Target, a DUF4166 domain-containing protein from Alphaproteobacteria: MEPDPFLQALPAGADVPSALYLLHTNPGQYEGRCSIIRGSGWIIRLALQLGRFPPDADDIPVKVKIDCAGDTWPWARDFDGHTTRSLLTFDHGTDCVREQLGWLTLWLMPEIDSGRMIIHIRGLSIFGVSCPTFFLPRLSTVEWQDETGQFRFDVSAAMPGLGQLICYRGWLKPVHGQACTG

Starting minibinder: SLEELFRRILRHRDPGRISDEELERLLEKFFGGKPEEVRREFREFVELFRKYKDSPKAVKIVAIFLFVIVEENFEEEEARRFLEELERLAR

Predicted starting complex, target first:
Amino acid sequence: MEPDPFLQALPAGADVPSALYLLHTNPGQYEGRCSIIRGSGWIIRLALQLGRFPPDADDIPVKVKIDCAGDTWPWARDFDGHTTRSLLTFDHGTDCVREQLGWLTLWLMPEIDSGRMIIHIRGLSIFGVSCPTFFLPRLSTVEWQDETGQFRFDVSAAMPGLGQLICYRGWLKPVHGQACTG
Amino acid sequence: SLEELFRRILRHRDPGRISDEELERLLEKFFGGKPEEVRREFREFVELFRKYKDSPKAVKIVAIFLFVIVEENFEEEEARRFLEELERLAR
Repeated sequence: MEPDPFLQALPAGADVPSALYLLHTNPGQYEGRCSIIRGSGWIIRLALQLGRFPPDADDIPVKVKIDCAGDTWPWARDFDGHTTRSLLTFDHGTDCVREQLGWLTLWLMPEIDSGRMIIHIRGLSIFGVSCPTFFLPRLSTVEWQDETGQFRFDVSAAMPGLGQLICYRGWLKPVHGQACTG
Repeated sequence: SLEELFRRILRHRDPGRISDEELERLLEKFFGGKPEEVRREFREFVELFRKYKDSPKAVKIVAIFLFVIVEENFEEEEARRFLEELERLAR
């Protein structure tokens, strides 16, 4: 088991629920379902294109492939045929998760609060240009283990002054019998 | 590629140096034949250029949004011609 960048960014001894610990230490294939709500307006549409975010959808299949190659963790997400890819690393200079997603680079800071992983945005770069404060989205991303032991996620982002960018929520489980083939 | 050209523009040029008249000429030259909604988006985008032209980082972010509009609505050769003109104007 190798801790991914999110676990590396947490304080030592953080109490991580089993479903989250499993996902963040086990490269492999995961599947589940989610629903997606995009914000409206042309600026929101353009902003979402920068990260190749998925379209509106109600209860669609989602697949996630997590690989580990040295210090780099490639993620491939498939939202009913809409594929996004990102590269995650632990950035020792900022002690944040660094995620390259489409034309975006994010610096993310996780914390465990009441058995939930809450993920905060600490920085954003677009096409290599540091995002000024007024363009920085407000992130409300939570991961948790539900009462049946299942991994759940709620990704929510908003732009100050423009409203909701996107919200998507759902669940994932490991694909049984799948070997990790990076 | 288009991305490489645009990254070069962001690295070495200042989009804030583009005058209001030059932006209007870009609109006419490259967006005159596009659907009304695309032309409306560009005109609102020109207003963002005016608002942020004195902030180097902010005006570059505005230019990035322009690049997304171009990627969505232009064939590759037209997009390249647009970016070459943008590079010339941004000095």

All structures and binding outcomes described here were predicted by computer, and none was measured.

## Candidate 1: E3L/E72F

Compared with the starting design, which served as the first reference, E3L/E72F was predicted to weaken binding greatly. In binder helix 1, E3 had hydrogen-bonded to target W103 and lain against W103 and F127, while E72 in helix 4 had formed a salt bridge with target R45. Neither replacement could supply those polar bonds. The variant could not be placed reliably on the target, however, and the cost of each mutation remained unknown.

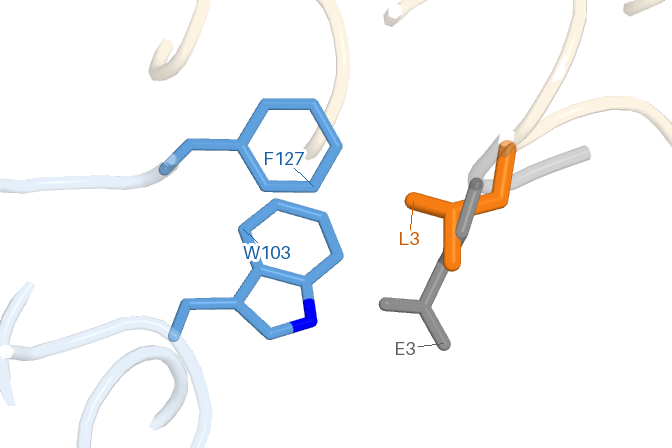
Binder mutation E3L near target W103 and F127, with the old side chain in gray, the new one in orange and target residues in blue. These views use one predicted model apiece and draw its polar contacts as dashes; the description keeps to bonds found in a majority of the models.

## Candidate 2: K57T/I61W

The helix 4 pair K57T/I61W weakened predicted binding. Binder I61 had rested against target I126, V129 and F135. Tryptophan kept these partners, reached L124, S130, C131 and P132, and hydrogen-bonded to the target backbone at V129 and S130. Threonine, meanwhile, gave up the contact of K57 with target P132. Either that loss or the strain of housing an indole ring may have outweighed the wider coverage.

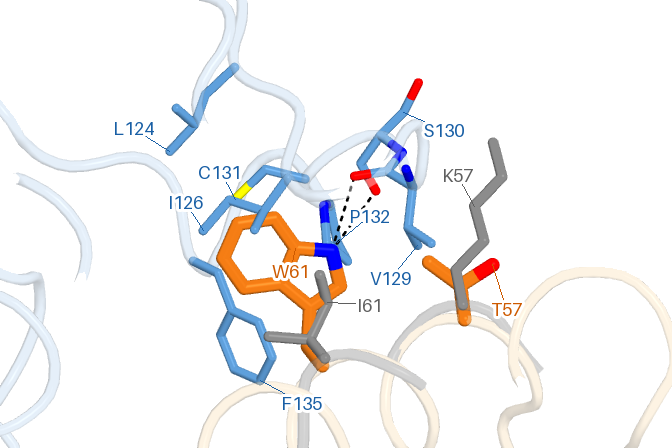
K57T/I61W beside target L124, I126, V129 to P132, and F135.

## Candidate 3: E71P

E71P was predicted to weaken binding severely. Binder E71 had only grazed target W103, yet the variant had no dependable bound arrangement. The likely cause lay in the backbone: proline lacks the amide hydrogen that a helix needs, and it may have distorted helix 4, which carried much of the interface.

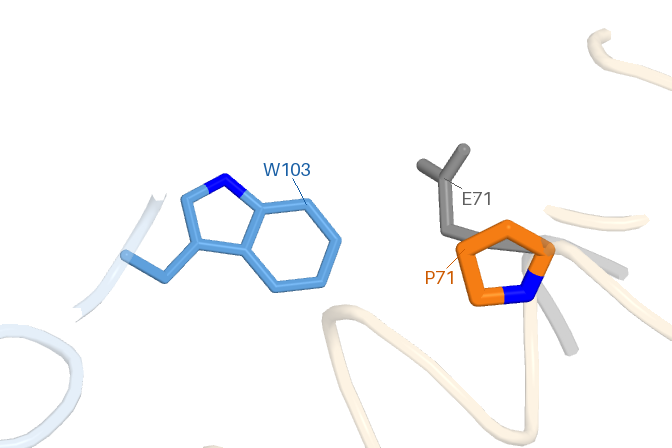
E71P near target W103, with the variant superimposed on the pose of the reference.

## Candidate 4: S55N/K57S

With S55N/K57S, predicted binding strengthened, and this candidate became the reference. The binder's loop residue S55 had made no lasting contact, whereas the longer asparagine just reached target P132 and F134. Serine at binder position 57 still lay against P132, as lysine had. A closer fit at this edge of the site was plausible, but neither mutation could be credited alone.

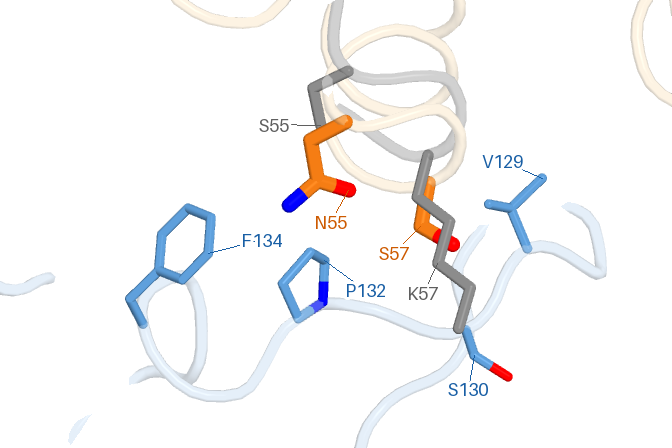
S55N/K57S with target V129, S130, P132 and F134.

## Candidate 5: I61L

Binding was predicted to weaken with I61L. Leucine retained target I126, V129 and F135 and added C131 and P132, but binder S57 parted from P132 and binder A58 from F135. Since the two side chains have the same volume, shape was the probable cause: moving the branch point outward may have eased neighboring residues off the target.

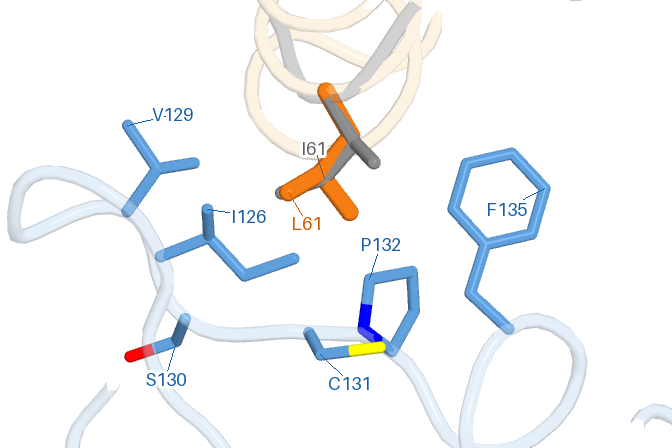
I61L among target I126, V129 to P132, and F135.

## Candidate 6: Y52I

Y52I, in helix 3, weakened predicted binding sharply. The tyrosine had leaned on target F134 and F135 in the reference. Isoleucine found no stable partner, and binder S57 also lost target P132. The two phenylalanines apparently called for the reach and flat face of a ring, which a shorter, branched side chain lacked.

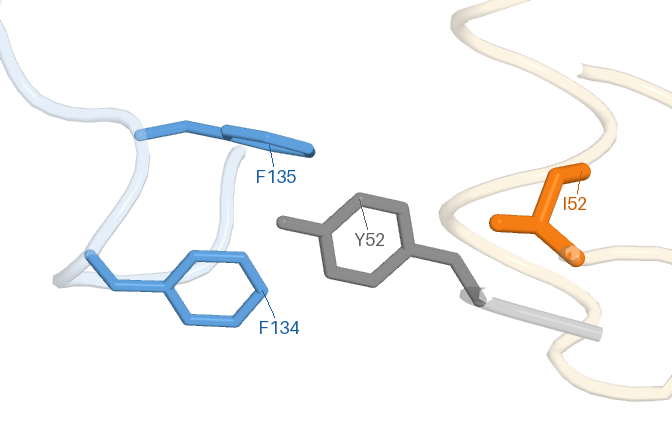
Y52I opposite target F134 and F135.

## Candidate 7: R13A/S57D

The combination R13A/S57D was predicted to weaken binding. Binder position 13, in a loop, had no persistent contact as either arginine or alanine. At position 57, aspartate only skimmed target V129, S130 and P132, where serine had sat against the proline. A carboxylate may have been costly beside this uncharged loop, although an indirect effect of removing the arginine could not be excluded.

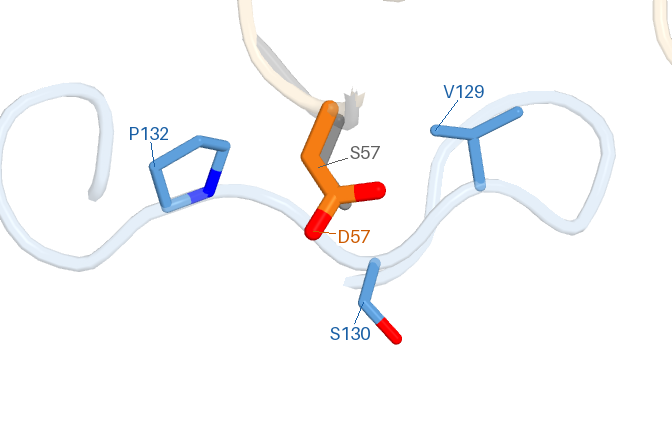
S57D next to target V129, S130 and P132.

## Candidate 8: F45M

F45M, in helix 3, strengthened predicted binding and joined S55N/K57S in the reference. Both the old and the new side chain lay against target W42, so the contacts did not explain the gain. Flexible methionine may have followed the surface of the indole more closely than a rigid phenyl ring could.

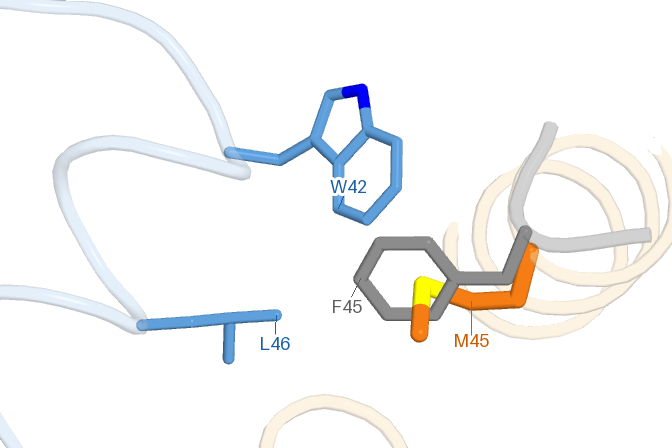
F45M beside target W42 and L46.

## Candidate 9: M45F/A58M

Together, M45F/A58M were predicted to weaken binding. The first mutation kept the contact with target W42 but undid the preceding favorable change, so it probably bore part of the cost. In helix 4, methionine retained the contacts of A58 with target F134 and F135 and added P132. Its neighbors rearranged: binder F65 gained F135, but Y52 lost it, and I61 lost both V129 and F135. This suggested crowding where alanine had left room.

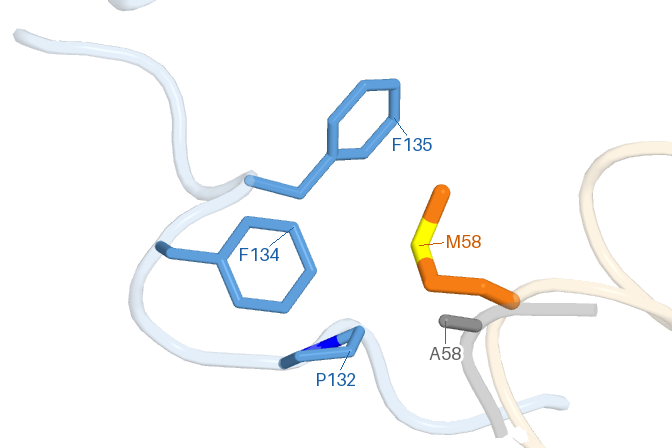
A58M with target P132, F134 and F135.

## Candidate 10: I61F/I64V

Predicted binding weakened greatly with I61F/I64V. The ring at binder position 61 kept target I126 and F135 and reached C131 and P132, while the smaller valine at 64 kept target L50, I126 and F127. Both positions lost V129. In addition, binder S57 separated from P132, and A58 from F134 and F135. Enlarging one side chain and trimming another a turn away may have unseated helix 4, though their effects were not separated.

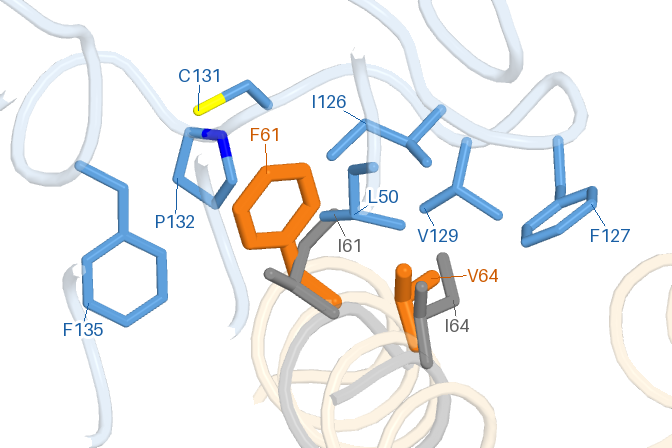
I61F/I64V among target L50, I126, F127, V129, C131, P132 and F135.

## Candidate 11: F67V

The single mutation F67V was predicted to weaken binding by a wide margin. Binder F67 had lain against target W103 and F127, and valine held on to neither. Changes spread along helix 4, where I61 exchanged target I126 for C131, F65 lost target I43, and V68 lost target L50. The ring therefore seemed both to engage an aromatic patch and to help position the whole helix.

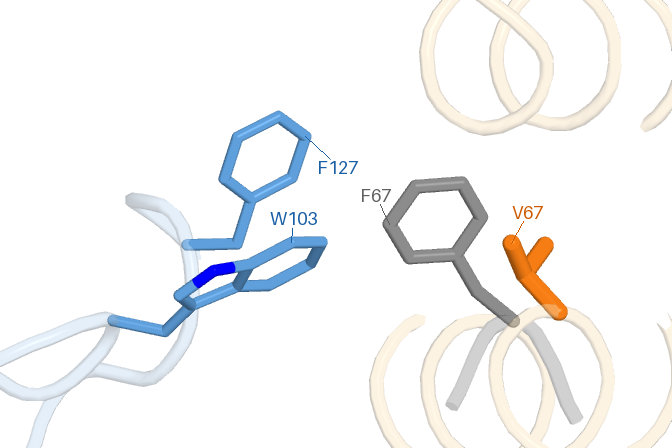
F67V facing target W103 and F127.

## Candidate 12: E71V

E71V left predicted binding essentially unchanged and was not carried forward. The glancing contact with target W103 disappeared, as did the contact between binder I64 and target L50. The glutamate thus appeared to contribute little, which supported the view that proline at this position had acted through the backbone.

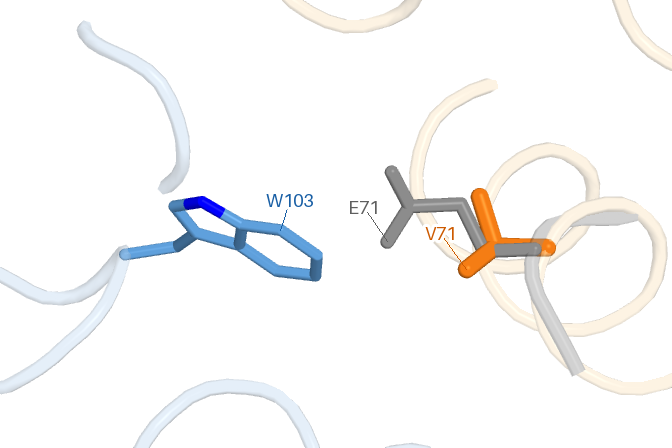
E71V near target W103.

## Candidate 13: F67I/E72D

For F67I/E72D, the prediction was much weaker binding. Aspartate at binder position 72 preserved the salt bridge to target R45 and added a hydrogen bond to Q49. Isoleucine at 67, like valine before it, failed to engage target W103 and F127, and binder V68 again lost target L50. The resemblance to F67V pointed to the missing ring as the main cause, leaving the effect of E72D alone unresolved.

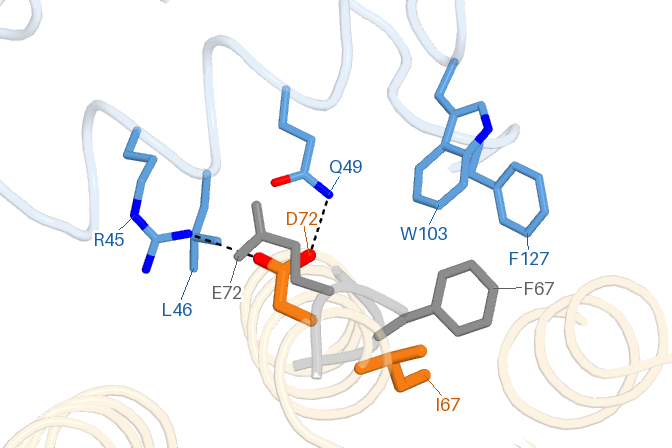
F67I/E72D with target R45, L46, Q49, W103 and F127.

## Candidate 14: S57K/I69F

S57K/I69F was predicted to strengthen binding, and the candidate became the reference. The restored lysine lay along target S130 as well as P132. Phenylalanine at binder position 69 met target L46, as isoleucine had, and binder E72 now rested against R45 in addition to forming its salt bridge. The ring may have covered the leucine better, or lysine may have fitted the loop better. Since lysine had been removed in one favorable pair and restored in another, its own merit stayed uncertain.

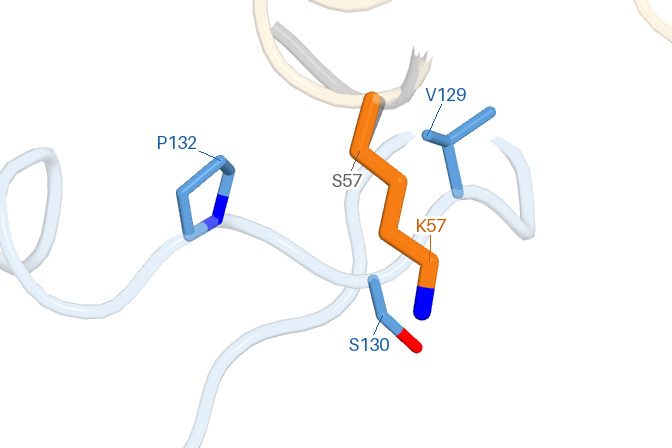
S57K alongside target V129, S130 and P132.

## Candidate 15: M45D/A58I

M45D/A58I weakened predicted binding. Aspartate still touched target W42, but set a charge against a largely nonpolar ring. Isoleucine at binder position 58 kept target F134 and traded F135 for P132, while binder Y52 lost both phenylalanines and K57 lost target S130. As with A58M, bulk seemed to displace the neighbors, although both substitutions of A58 had come with a change at position 45.

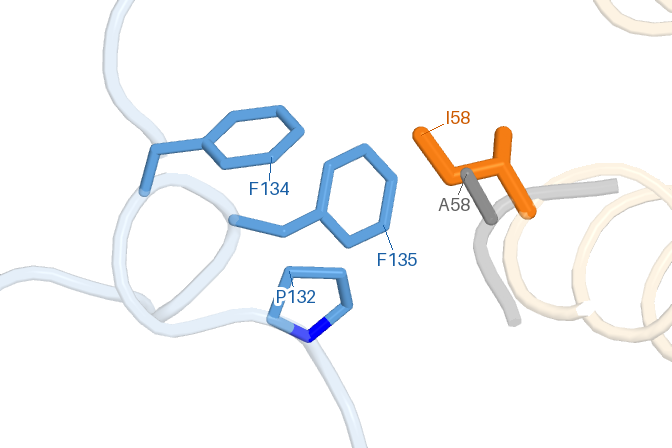
A58I with target P132, F134 and F135.

## The final design and the target's preferences

Candidate 14 was the best overall and was predicted to bind far more strongly than the starting design, through a confidently modelled interface. It carried S55N, F45M and I69F, with position 57 returned to its original lysine.

Final sequence: SLEELFRRILRHRDPGRISDEELERLLEKFFGGKPEEVRREFREMVELFRKYKDNPKAVKIVAIFLFVFVEENFEEEEARRFLEELERLAR

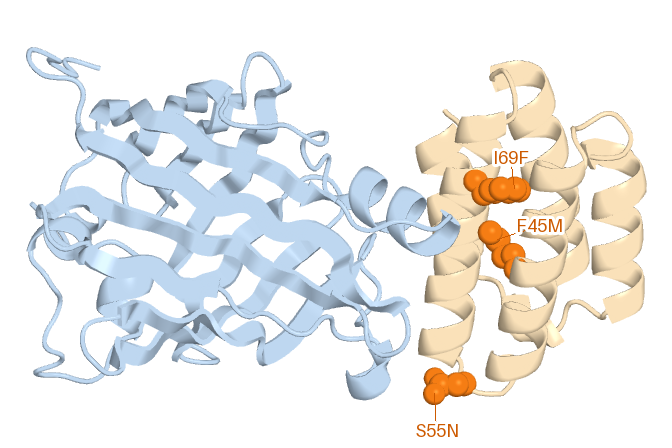
The final complex, with the target in pale blue, the binder in pale orange and the side chains changed from the start as orange spheres.

The predictions favored a binder that presented a largely hydrophobic helix 4. Its I61 and I64 covered target I126 and V129, while F65, V68 and F69 met the target helix around L46. Aromatic patches on either side were best matched by rings: binder Y52 against target F134 and F135, and binder F67 against target F127, which E3, F6, R7 and L10 of helix 1 also surrounded. Target W42 was best served by methionine at binder position 45, alongside E41 and E44, and target R45 paired with the acidic binder residues E41 and E72. Asparagine at 55 and phenylalanine at 69 belonged to favorable pairs but were never tested alone.

The predictions disfavored branched aliphatic residues at binder positions 52 and 67, proline within helix 4, and every replacement tried for I61. Paired mutations argued, less firmly, against bulk at 58, aspartate at 45 or 57, and making both E3 and E72 hydrophobic. Side chains that reached more of the target often did so at their neighbors' expense, and predicted binding favored those that left the surrounding fit intact.